The surface this antibody Fv covers on the copper chaperone CopZ is mostly helical, with loops at its edges. It offers a cysteine, a histidine and a methionine among polar and charged side chains.

Target sequence: MAEATLQVEGMTCNHCKMSVEKALRGLEGITAVAVDLAAKTAHVTYDPAKVNLEAMKKAVAEAGYEVK

Starting design: VH: QVQLPESGPRLVKPSETLSLTCSVSGESVTNDNYLWTWIRQHPGKGLEWIGNILYGENPDYSPSLKTRLTISIDTSKNQFYLRLNSATAADTAVYYCARESPTPGDDPPFGIIIDVWGQGTTVTVSS VL: DIVMTQSPLSLPVTPGEPASISCRSSQSRVRGNRKIPVDWYLQKPGQSPQLLIYLTSNRFSGVPDRFSGSGSGTYFTLKISRVEAEDVGVYYCMQNIQFPPTFGQGTKVEIK

Co-folded model of the target and the binder:
Amino acid sequence: MAEATLQVEGMTCNHCKMSVEKALRGLEGITAVAVDLAAKTAHVTYDPAKVNLEAMKKAVAEAGYEVK
Amino acid sequence: QVQLPESGPRLVKPSETLSLTCSVSGESVTNDNYLWTWIRQHPGKGLEWIGNILYGENPDYSPSLKTRLTISIDTSKNQFYLRLNSATAADTAVYYCARESPTPGDDPPFGIIIDVWGQGTTVTVSS
Amino acid sequence: DIVMTQSPLSLPVTPGEPASISCRSSQSRVRGNRKIPVDWYLQKPGQSPQLLIYLTSNRFSGVPDRFSGSGSGTYFTLKISRVEAEDVGVYYCMQNIQFPPTFGQGTKVEIK
């Protein structure tokens, strides 16, 4: 299991947090997601054999947010 | 079955605080997959989103009410609250507590919906 | 704020006939250059609102298949293929993707 912290632009409210968490949790291989609105981060625990950072960036973009 | 009965005084005098309680059954207010939400409906008019609270986070408030509005949770009673200071006649409405939830399913796109509504309680602001 | 504008505001209907309600958003895109999804709610007389359609075109659980939603850009439509007497009430479109959430002003559907 690997961990990553994504910097996510555009998260300003609780709807934003919930949307990003849903998008990331929907990816196969993600085991935990924790969004911190104040820090504008998403902390992710994942299986690198099943999912990579590019897939996470794409999922966040589809939810309407941008990973730096 | 999730139920969200509202309670509180039905008559509020101008300049006083409008205070309402939503008693949640069938789900915990600490479940952070849900937003615990207040919506109101003015007489003869449409729906207005007021604000919500996510357990563990600061509440979000409608910009038009933000300066007068407090939403909070009491986990021991499984309730959440609306407090609206400095009431005026314009605050006369039916007040709903509600639950906002991520859209069902595993396929994008995702959104947030209002999937449970309380019965509504009428509050009149009048002298 | 995104303004949601409904038309018509009052819609008299005859049971068995189709009905259509439109909703227009004041902008076509939200954060991340995404299209606005629109939800539809019905408030029957004396009842709380209930969800009918979410993400523009998906029927919520338990909603009859005579209800359908469509749209893109700024223009969205709720259709009832064959109106029944129990379909009377006020229909609201809503966006809940860009803060603050906003509703249309409502369309009152009643039997003529």
């Amino acid at each position: 299991m690997a961990e990553a912290t994504l910097q996510v632009e555009g998260m300003t409210c609780n709807h934003c947090k919930m949307s990003v968490e849903k998008a990331l949790r929907g990816l196969e291989g993600i085991t935990a997601v924790a969004v911190d609105l104040a820090a504008k981060t998403a902390h992710v625990t994942y299986d690198p054999a099943k999912v990579n950072l590019e897939a996470m960036k794409k999922a966040v973009a589809e939810a309407g947010y941008e990973v730096k | 079955q999730v139920q969200l009965p509202e309670s509180g005084p039905r008559l509020v005098k101008p300049s006083e605080t409008l205070s309402l309680t939503c008693s949640v059954s069938g789900e915990s207010v600490t479940n952070d997959n849900y937003l615990w939400t207040w919506i109101r409906q003015h007489p003869g008019k449409g729906l207005e989103w007021i604000g919500n609270i996510l357990y563990g986070e600061n509440p979000d408030y409608s910009p038009s009410l933000k300066t007068r509005l407090t939403i909070s949770i009491d986990t021991s009673k499984n309730q959440f609250y609306l407090r609206l200071n400095s009431a005026t006649a314009a605050d006369t409405a039916v007040y709903y507590c509600a639950r906002e939830s991520p859209t069902p399913g595993d396929d994008p796109p995702f959104g947030i919906i209002i999937d449970v509504w309380g019965q509504g309680t009428t509050v009149t602001v009048s002298s | 704020d995104i303004v949601m504008t409904q038309s018509p505001l009052s819609l008299p209907v005859t049971p068995g006939e189709p009905a259509s309600i439109s909703c227009r958003s004041s902008q076509s895109r939200v954060r991340g250059n995404r299209k606005i999804p629109v939800d539809w709610y019905l408030q029957k007389p004396g009842q709380s609102p209930q969800l009918l359609i979410y993400l523009t075109s998906n029927r919520f659980s338990g909603v009859p298949d005579r209800f359908s939603g469509s749209g893109s850009g700024t223009y969205f439509t709720l259709k009832i293929s064959r109106v029944e007497a129990e379909d009377v009430g006020v229909y609201y479109c809503m966006q809940n993707i860009q803060f603050p959430p906003t509703f249309g002003q409502g369309t009152k559907v009643e039997i003529k």

Binder residues are marked heavy or light and numbered sequentially along each chain, not by an antibody scheme. Nothing here is measured; every structure and outcome is predicted. Each trial mutates the parent, the best design up to that point.

## Trial 1

Would P to Y at heavy position 59, with G to I at light position 32, change binding? Yes, it is predicted to be far weaker.

Heavy 59 only grazes target N14 either way. Light G32 shares a backbone hydrogen bond with target G64, which isoleucine loses, and some heavy-chain packing goes too. The loop may need glycine's flexibility, though neither mutation is tested alone.

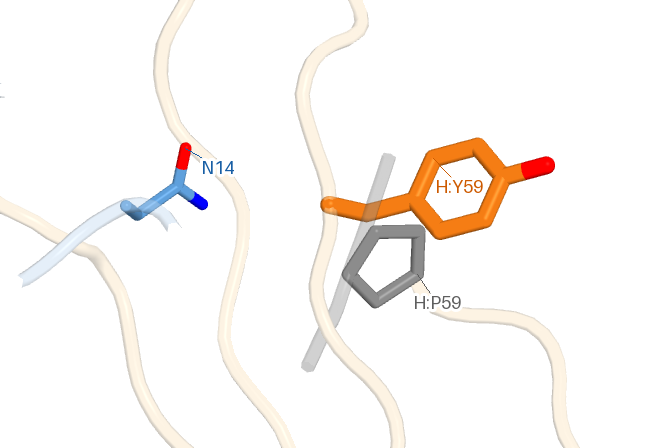
Heavy P to Y at position 59 beside target N14, with the old side chain gray, the new one orange and the target blue. In every panel, a dashed line is a polar contact in that particular model; only those that persist from model to model count as bonds in the text.

## Trial 2

Is it true that a variant with P to F at heavy position 104 and R to T at light position 31 binds about as well as the parent? True, the predictions are about equal, and the parent stays.

Heavy 104 loses a faint touch on target K22. Light T31 gives up arginine's hydrogen bonds to target Y65 and the A63 backbone. A new bond from heavy N33 to target K22 may compensate.

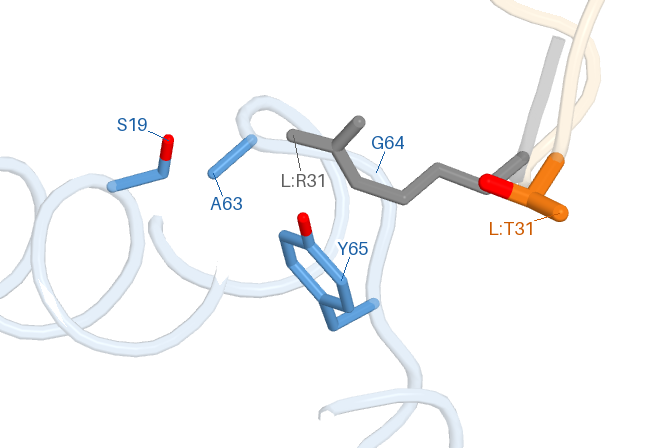
Light R to T at position 31, with target S19, A63, G64 and Y65.

## Trial 3

Would P to R at heavy position 102 and R to P at light position 31 impair recognition? Yes, modelled recognition suffers.

Heavy R102 keeps the packing against target M18 and K22 and adds a salt bridge to E21, but sits near the positive R25. Light P31 loses all of arginine's contacts with target A63, G64 and Y65. Repulsion, or proline's constraint on the light loop, may outweigh the bridge.

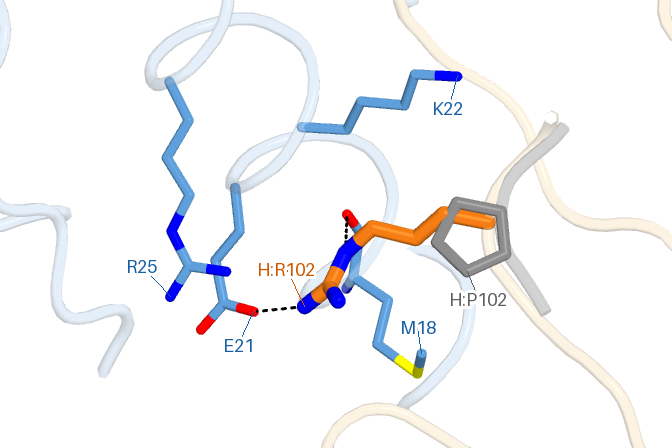
Heavy P to R at position 102, with target M18, E21, K22 and R25.

## Trial 4

Would N to L at heavy position 58 and F to G at light position 99 make any difference? Yes, computed binding is weaker.

Heavy 58 bonds to target N14 through its backbone, so leucine preserves that link. Light F99 rests against target C13, which glycine has no side chain to cover. Losing this nonpolar contact is a plausible cause, although a bond from heavy D60 to target N14 also goes.

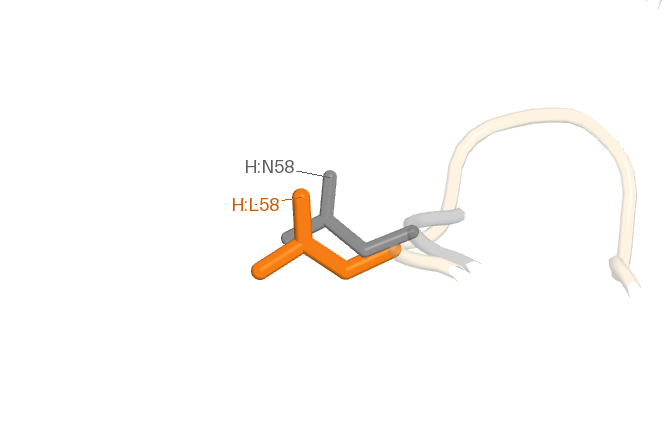
Heavy N to L at position 58, with no target residue near enough to draw.

## Trial 5

Does a variant with E to D at heavy position 100 and P to A at heavy position 108 bind about like the parent? No, it is predicted to bind better, and becomes the new parent.

The shorter heavy D100 keeps the hydrogen bond to target H15. Heavy 108 trades a slight touch on target E62 for a backbone bond to K22, perhaps because removing proline frees the loop. Heavy N52 gains a bond to target N14, while light N96 loses one to H15.

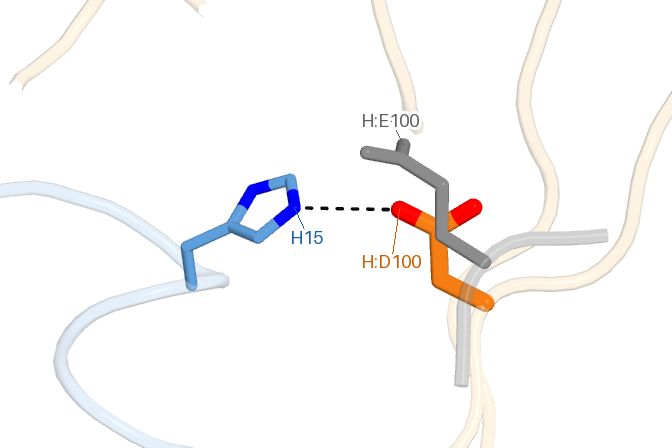
Heavy E to D at position 100, with target H15.

## Trial 6

Would F to I at heavy position 110 and R to T at light position 31 hurt recognition? Yes, it is expected to worsen.

Heavy F110 lies against target E62 and A63, whereas isoleucine meets K22 and A23. Light 31 loses only marginal contacts in this parent, and light F99 leaves target C13. Since light T31 is tolerated in trial 2, suspicion falls on the missing aromatic ring.

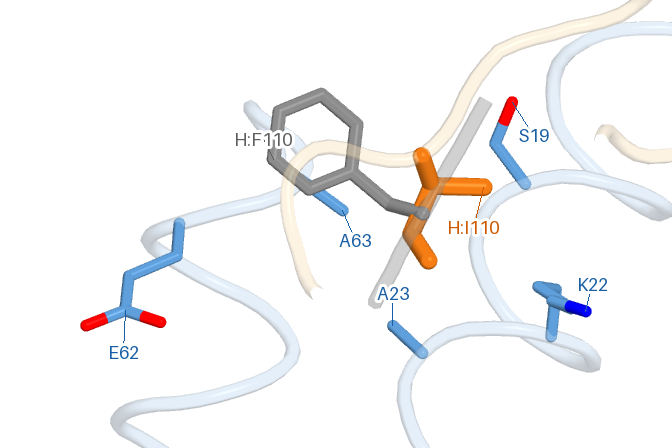
Heavy F to I at position 110, with target S19, K22, A23, E62 and A63.

## Trial 7

Would L to F at heavy position 54 and A to S at heavy position 108 alter binding? Yes, predicted binding weakens.

Heavy F54 keeps target N14 and K17 and also reaches M18. Heavy S108, however, loses the backbone bond to target K22, and light R34 stops packing against G64. The extra nonpolar contact may not repay those losses.

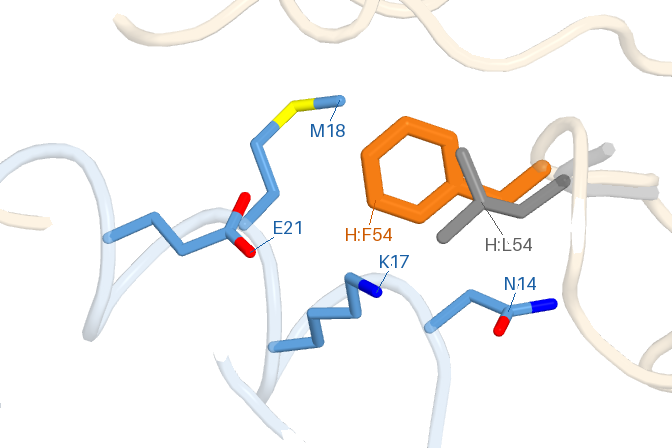
Heavy L to F at position 54, with target N14, K17, M18 and E21.

## Trial 8

Is a variant with I to L at heavy position 112 and F to R at light position 99 on a par with the parent? No, its computed binding is far worse.

Heavy 112 still meets target H15 and M18, and light 99 still meets C13, so these contacts do not explain the drop. A charge replacing a ring, or altered branching, may fit poorly. Elsewhere, contacts with target N14 and K22 are lost.

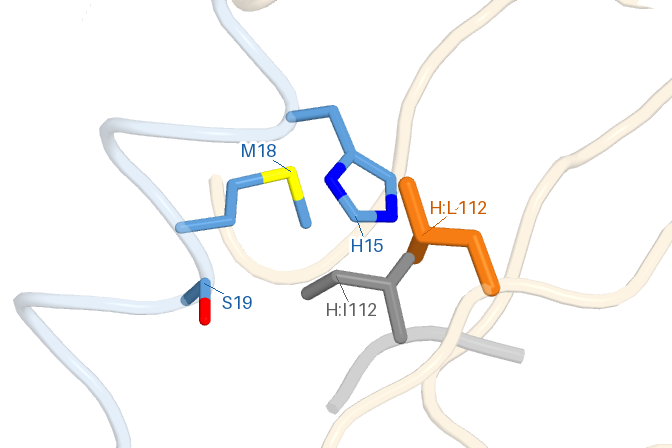
Heavy I to L at position 112, with target H15, M18 and S19.

## Trial 9

Would L to P at heavy position 35 and G to L at heavy position 111 impair recognition? No, it is predicted to hold steady, and the parent stays.

Heavy P35 keeps target M18 but releases N14 and H15. Heavy 111 loses its faint contacts, and two backbone bonds to target K22 disappear. Heavy L54 reaching target M18, and light R31 bonding to the target's E9 backbone, may offset this.

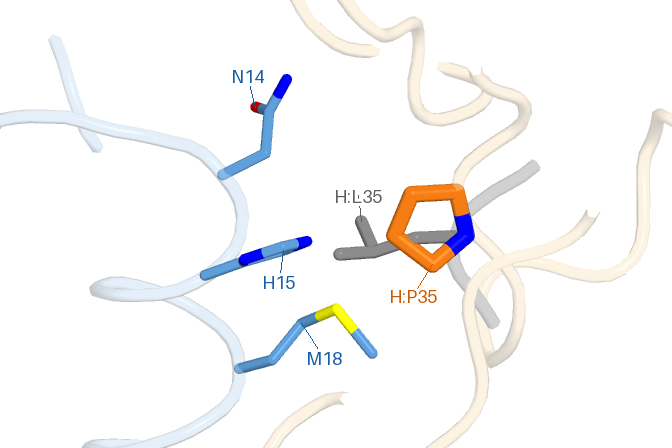
Heavy L to P at position 35, with target N14, H15 and M18.

## Trial 10

Would L to G at heavy position 35 and P to G at heavy position 109 shift binding? No, modelled binding is essentially unchanged, and neither is kept.

Heavy G35 gives up leucine's packing against target N14, H15 and M18, and heavy G109 loses a backbone bond to A23. Neighbours seem to fill in: heavy L54 meets target M18 and heavy D100 meets H15. Heavy D32 also forms a salt bridge with target R25.

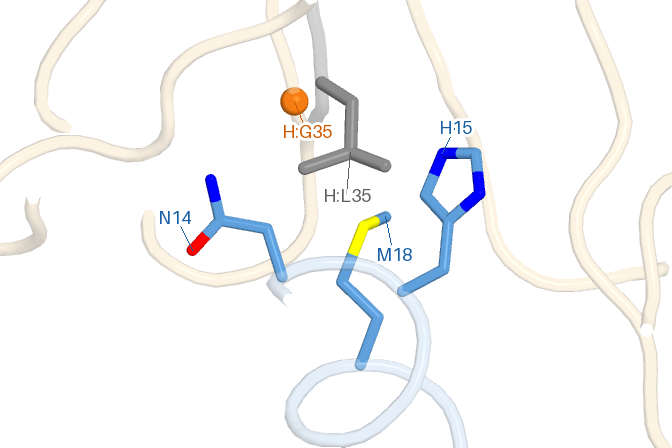
Heavy L to G at position 35, with target N14, H15 and M18.

## Trial 11

Is it true that N to S at heavy position 58 and P to I at heavy position 102 leave binding about equal? True, as predicted, so the parent remains.

Heavy S58 retains the backbone bond to target N14, and the nonpolar heavy I102 covers M18 and K22 as proline does. Two backbone bonds to target K22 go, while light N96 regains its bond to target H15.

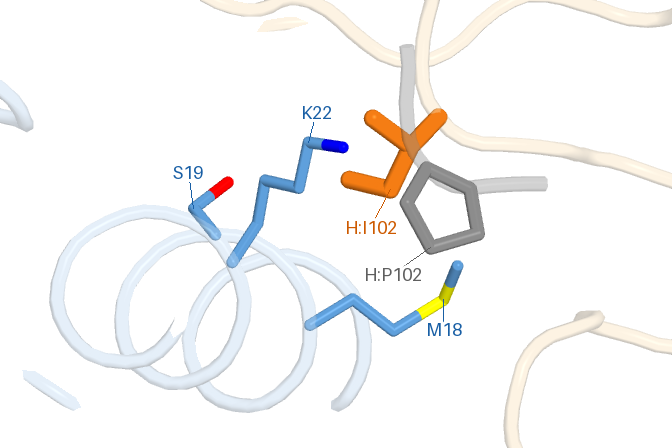
Heavy P to I at position 102, with target M18, S19 and K22.

## Trial 12

Would N to R at heavy position 33 and I to V at heavy position 112 harm recognition? No, it is predicted to improve, and both mutations carry forward.

The smaller heavy V112 keeps target H15 and M18 and adds S19. Heavy 33 goes from grazing target R25 to packing against it, despite their like charges. Heavy W49 now meets target H15 and heavy P109 meets E62, suggesting a closer fit, though neither mutation can take sole credit.

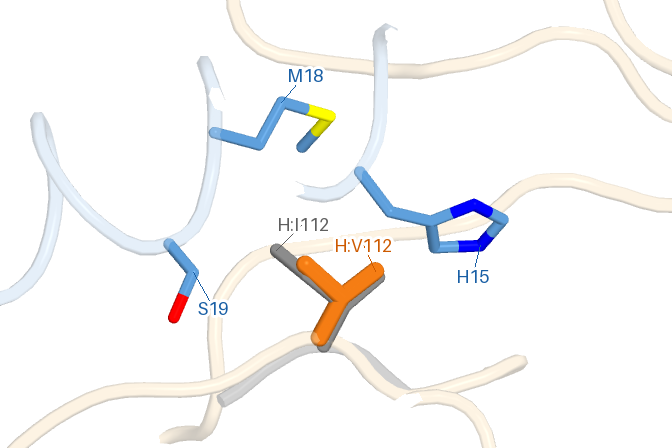
Heavy I to V at position 112, with target H15, M18 and S19.

## Trial 13

Would S to V at heavy position 101 and F to R at heavy position 110 change binding? Yes, it is computed to be far weaker.

Heavy 101 loses only a brush with target M18. Heavy R110 touches target S19, K22, A23 and A63 but gives up E62, as does heavy P109. A positive side chain beside target K22 is probably a poor substitute for the ring.

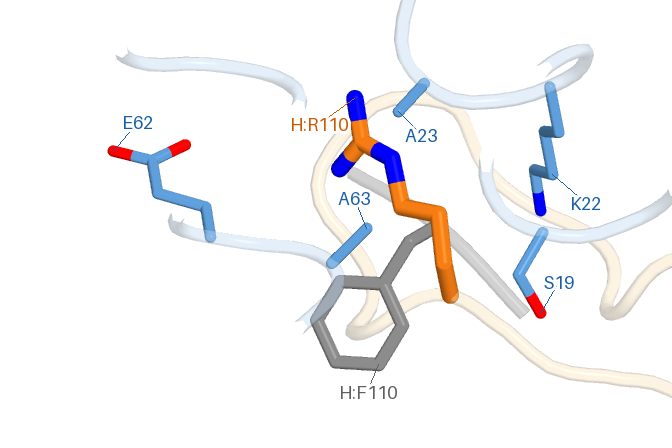
Heavy F to R at position 110, with target S19, K22, A23, E62 and A63.

## Trial 14

Does a variant with N to S at heavy position 31 and L to G at heavy position 35 match the parent? No, its predicted binding is better, and it becomes the parent.

Heavy 31 has no lasting target contact before or after. Heavy G35 again surrenders packing against target N14, H15 and M18, while heavy L54 settles against M18 and heavy D100 against H15 and M18. Removing leucine may make room for them. The same mutation brings no gain in trial 10, so any benefit seems to depend on its companions.

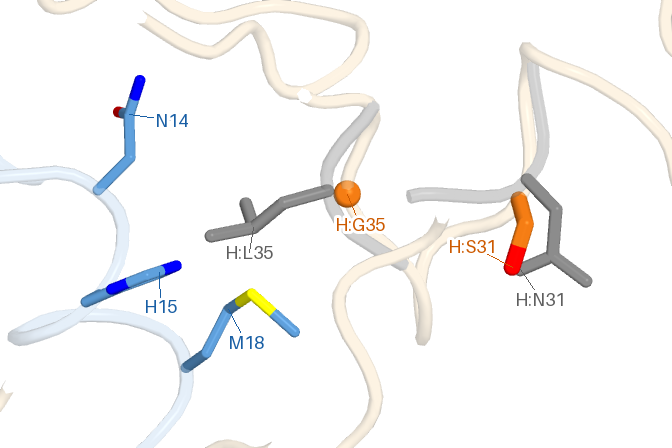
Heavy L to G at position 35 and N to S at position 31, with target N14, H15 and M18.

## Trial 15

Would D to E at heavy position 100 and P to G at heavy position 109 impair recognition? Yes, it is expected to decline.

Heavy E100 still bonds to target H15 but no longer packs against M18. Heavy G109 lets go of target E62, and heavy V112 loses S19. The longer acid or the more flexible loop may loosen the fit, despite a new salt bridge from heavy D32 to target R25.

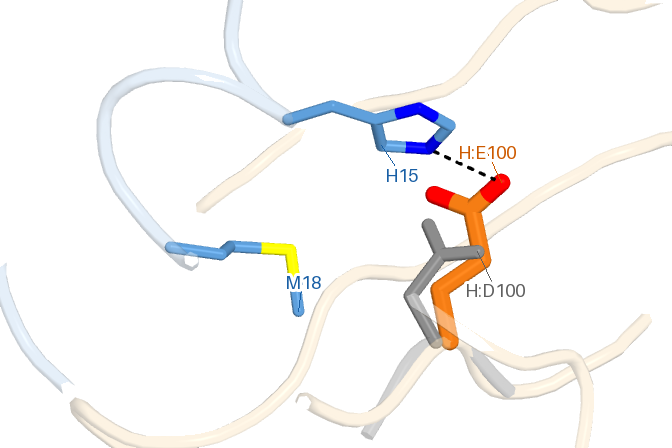
Heavy D to E at position 100, with target H15 and M18.

## What does CopZ want from a binder?

The best design comes from trial 14 and is predicted to bind far better than the start, with a confidently modelled interface. Its mutations are all in the heavy chain: N to S at 31, N to R at 33, L to G at 35, E to D at 100, P to A at 108 and I to V at 112.

Final design: VH: QVQLPESGPRLVKPSETLSLTCSVSGESVTSDRYGWTWIRQHPGKGLEWIGNILYGENPDYSPSLKTRLTISIDTSKNQFYLRLNSATAADTAVYYCARDSPTPGDDAPFGVIIDVWGQGTTVTVSS VL: DIVMTQSPLSLPVTPGEPASISCRSSQSRVRGNRKIPVDWYLQKPGQSPQLLIYLTSNRFSGVPDRFSGSGSGTYFTLKISRVEAEDVGVYYCMQNIQFPPTFGQGTKVEIK

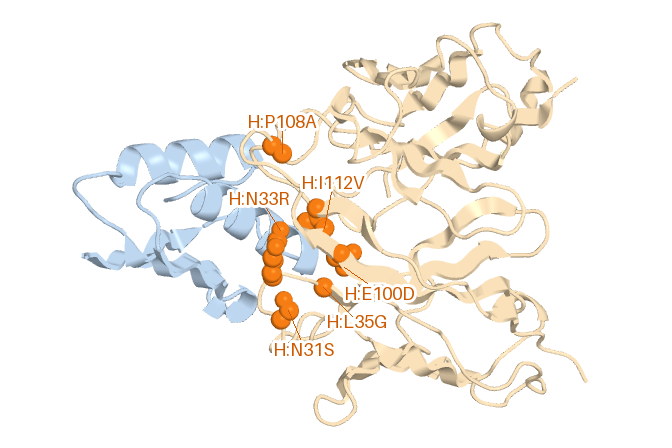
The final complex, with the target pale blue, the binder pale orange and side chains that differ from the start as orange spheres.

The predictions favor compact side chains around target H15 and M18: a short hydrogen-bonding acid at heavy 100, valine at heavy 112 and, in that setting, glycine at heavy 35. Heavy L54 supplies nonpolar packing, heavy E57 pairs with target K17, and the polar heavy N52 and D60 bond to target N14. Heavy 58 holds that same residue through its backbone with every side chain tried.

Target K22 is held by the backbone of heavy 103, 105 and 108, with alanine favored at 108. The predictions also favor aromatic rings at heavy 110, against target E62 and A63, and at light 99, against target C13. Light R31 and R34 bond to the target's E62 to Y65 stretch, although light R31 appears replaceable in some settings.

Because mutations come in pairs, single-position advice is an inference. With that caution, the predictions argue against shrinking either ring or replacing it with arginine, putting bulk at light G32, or placing a positive charge at heavy 102.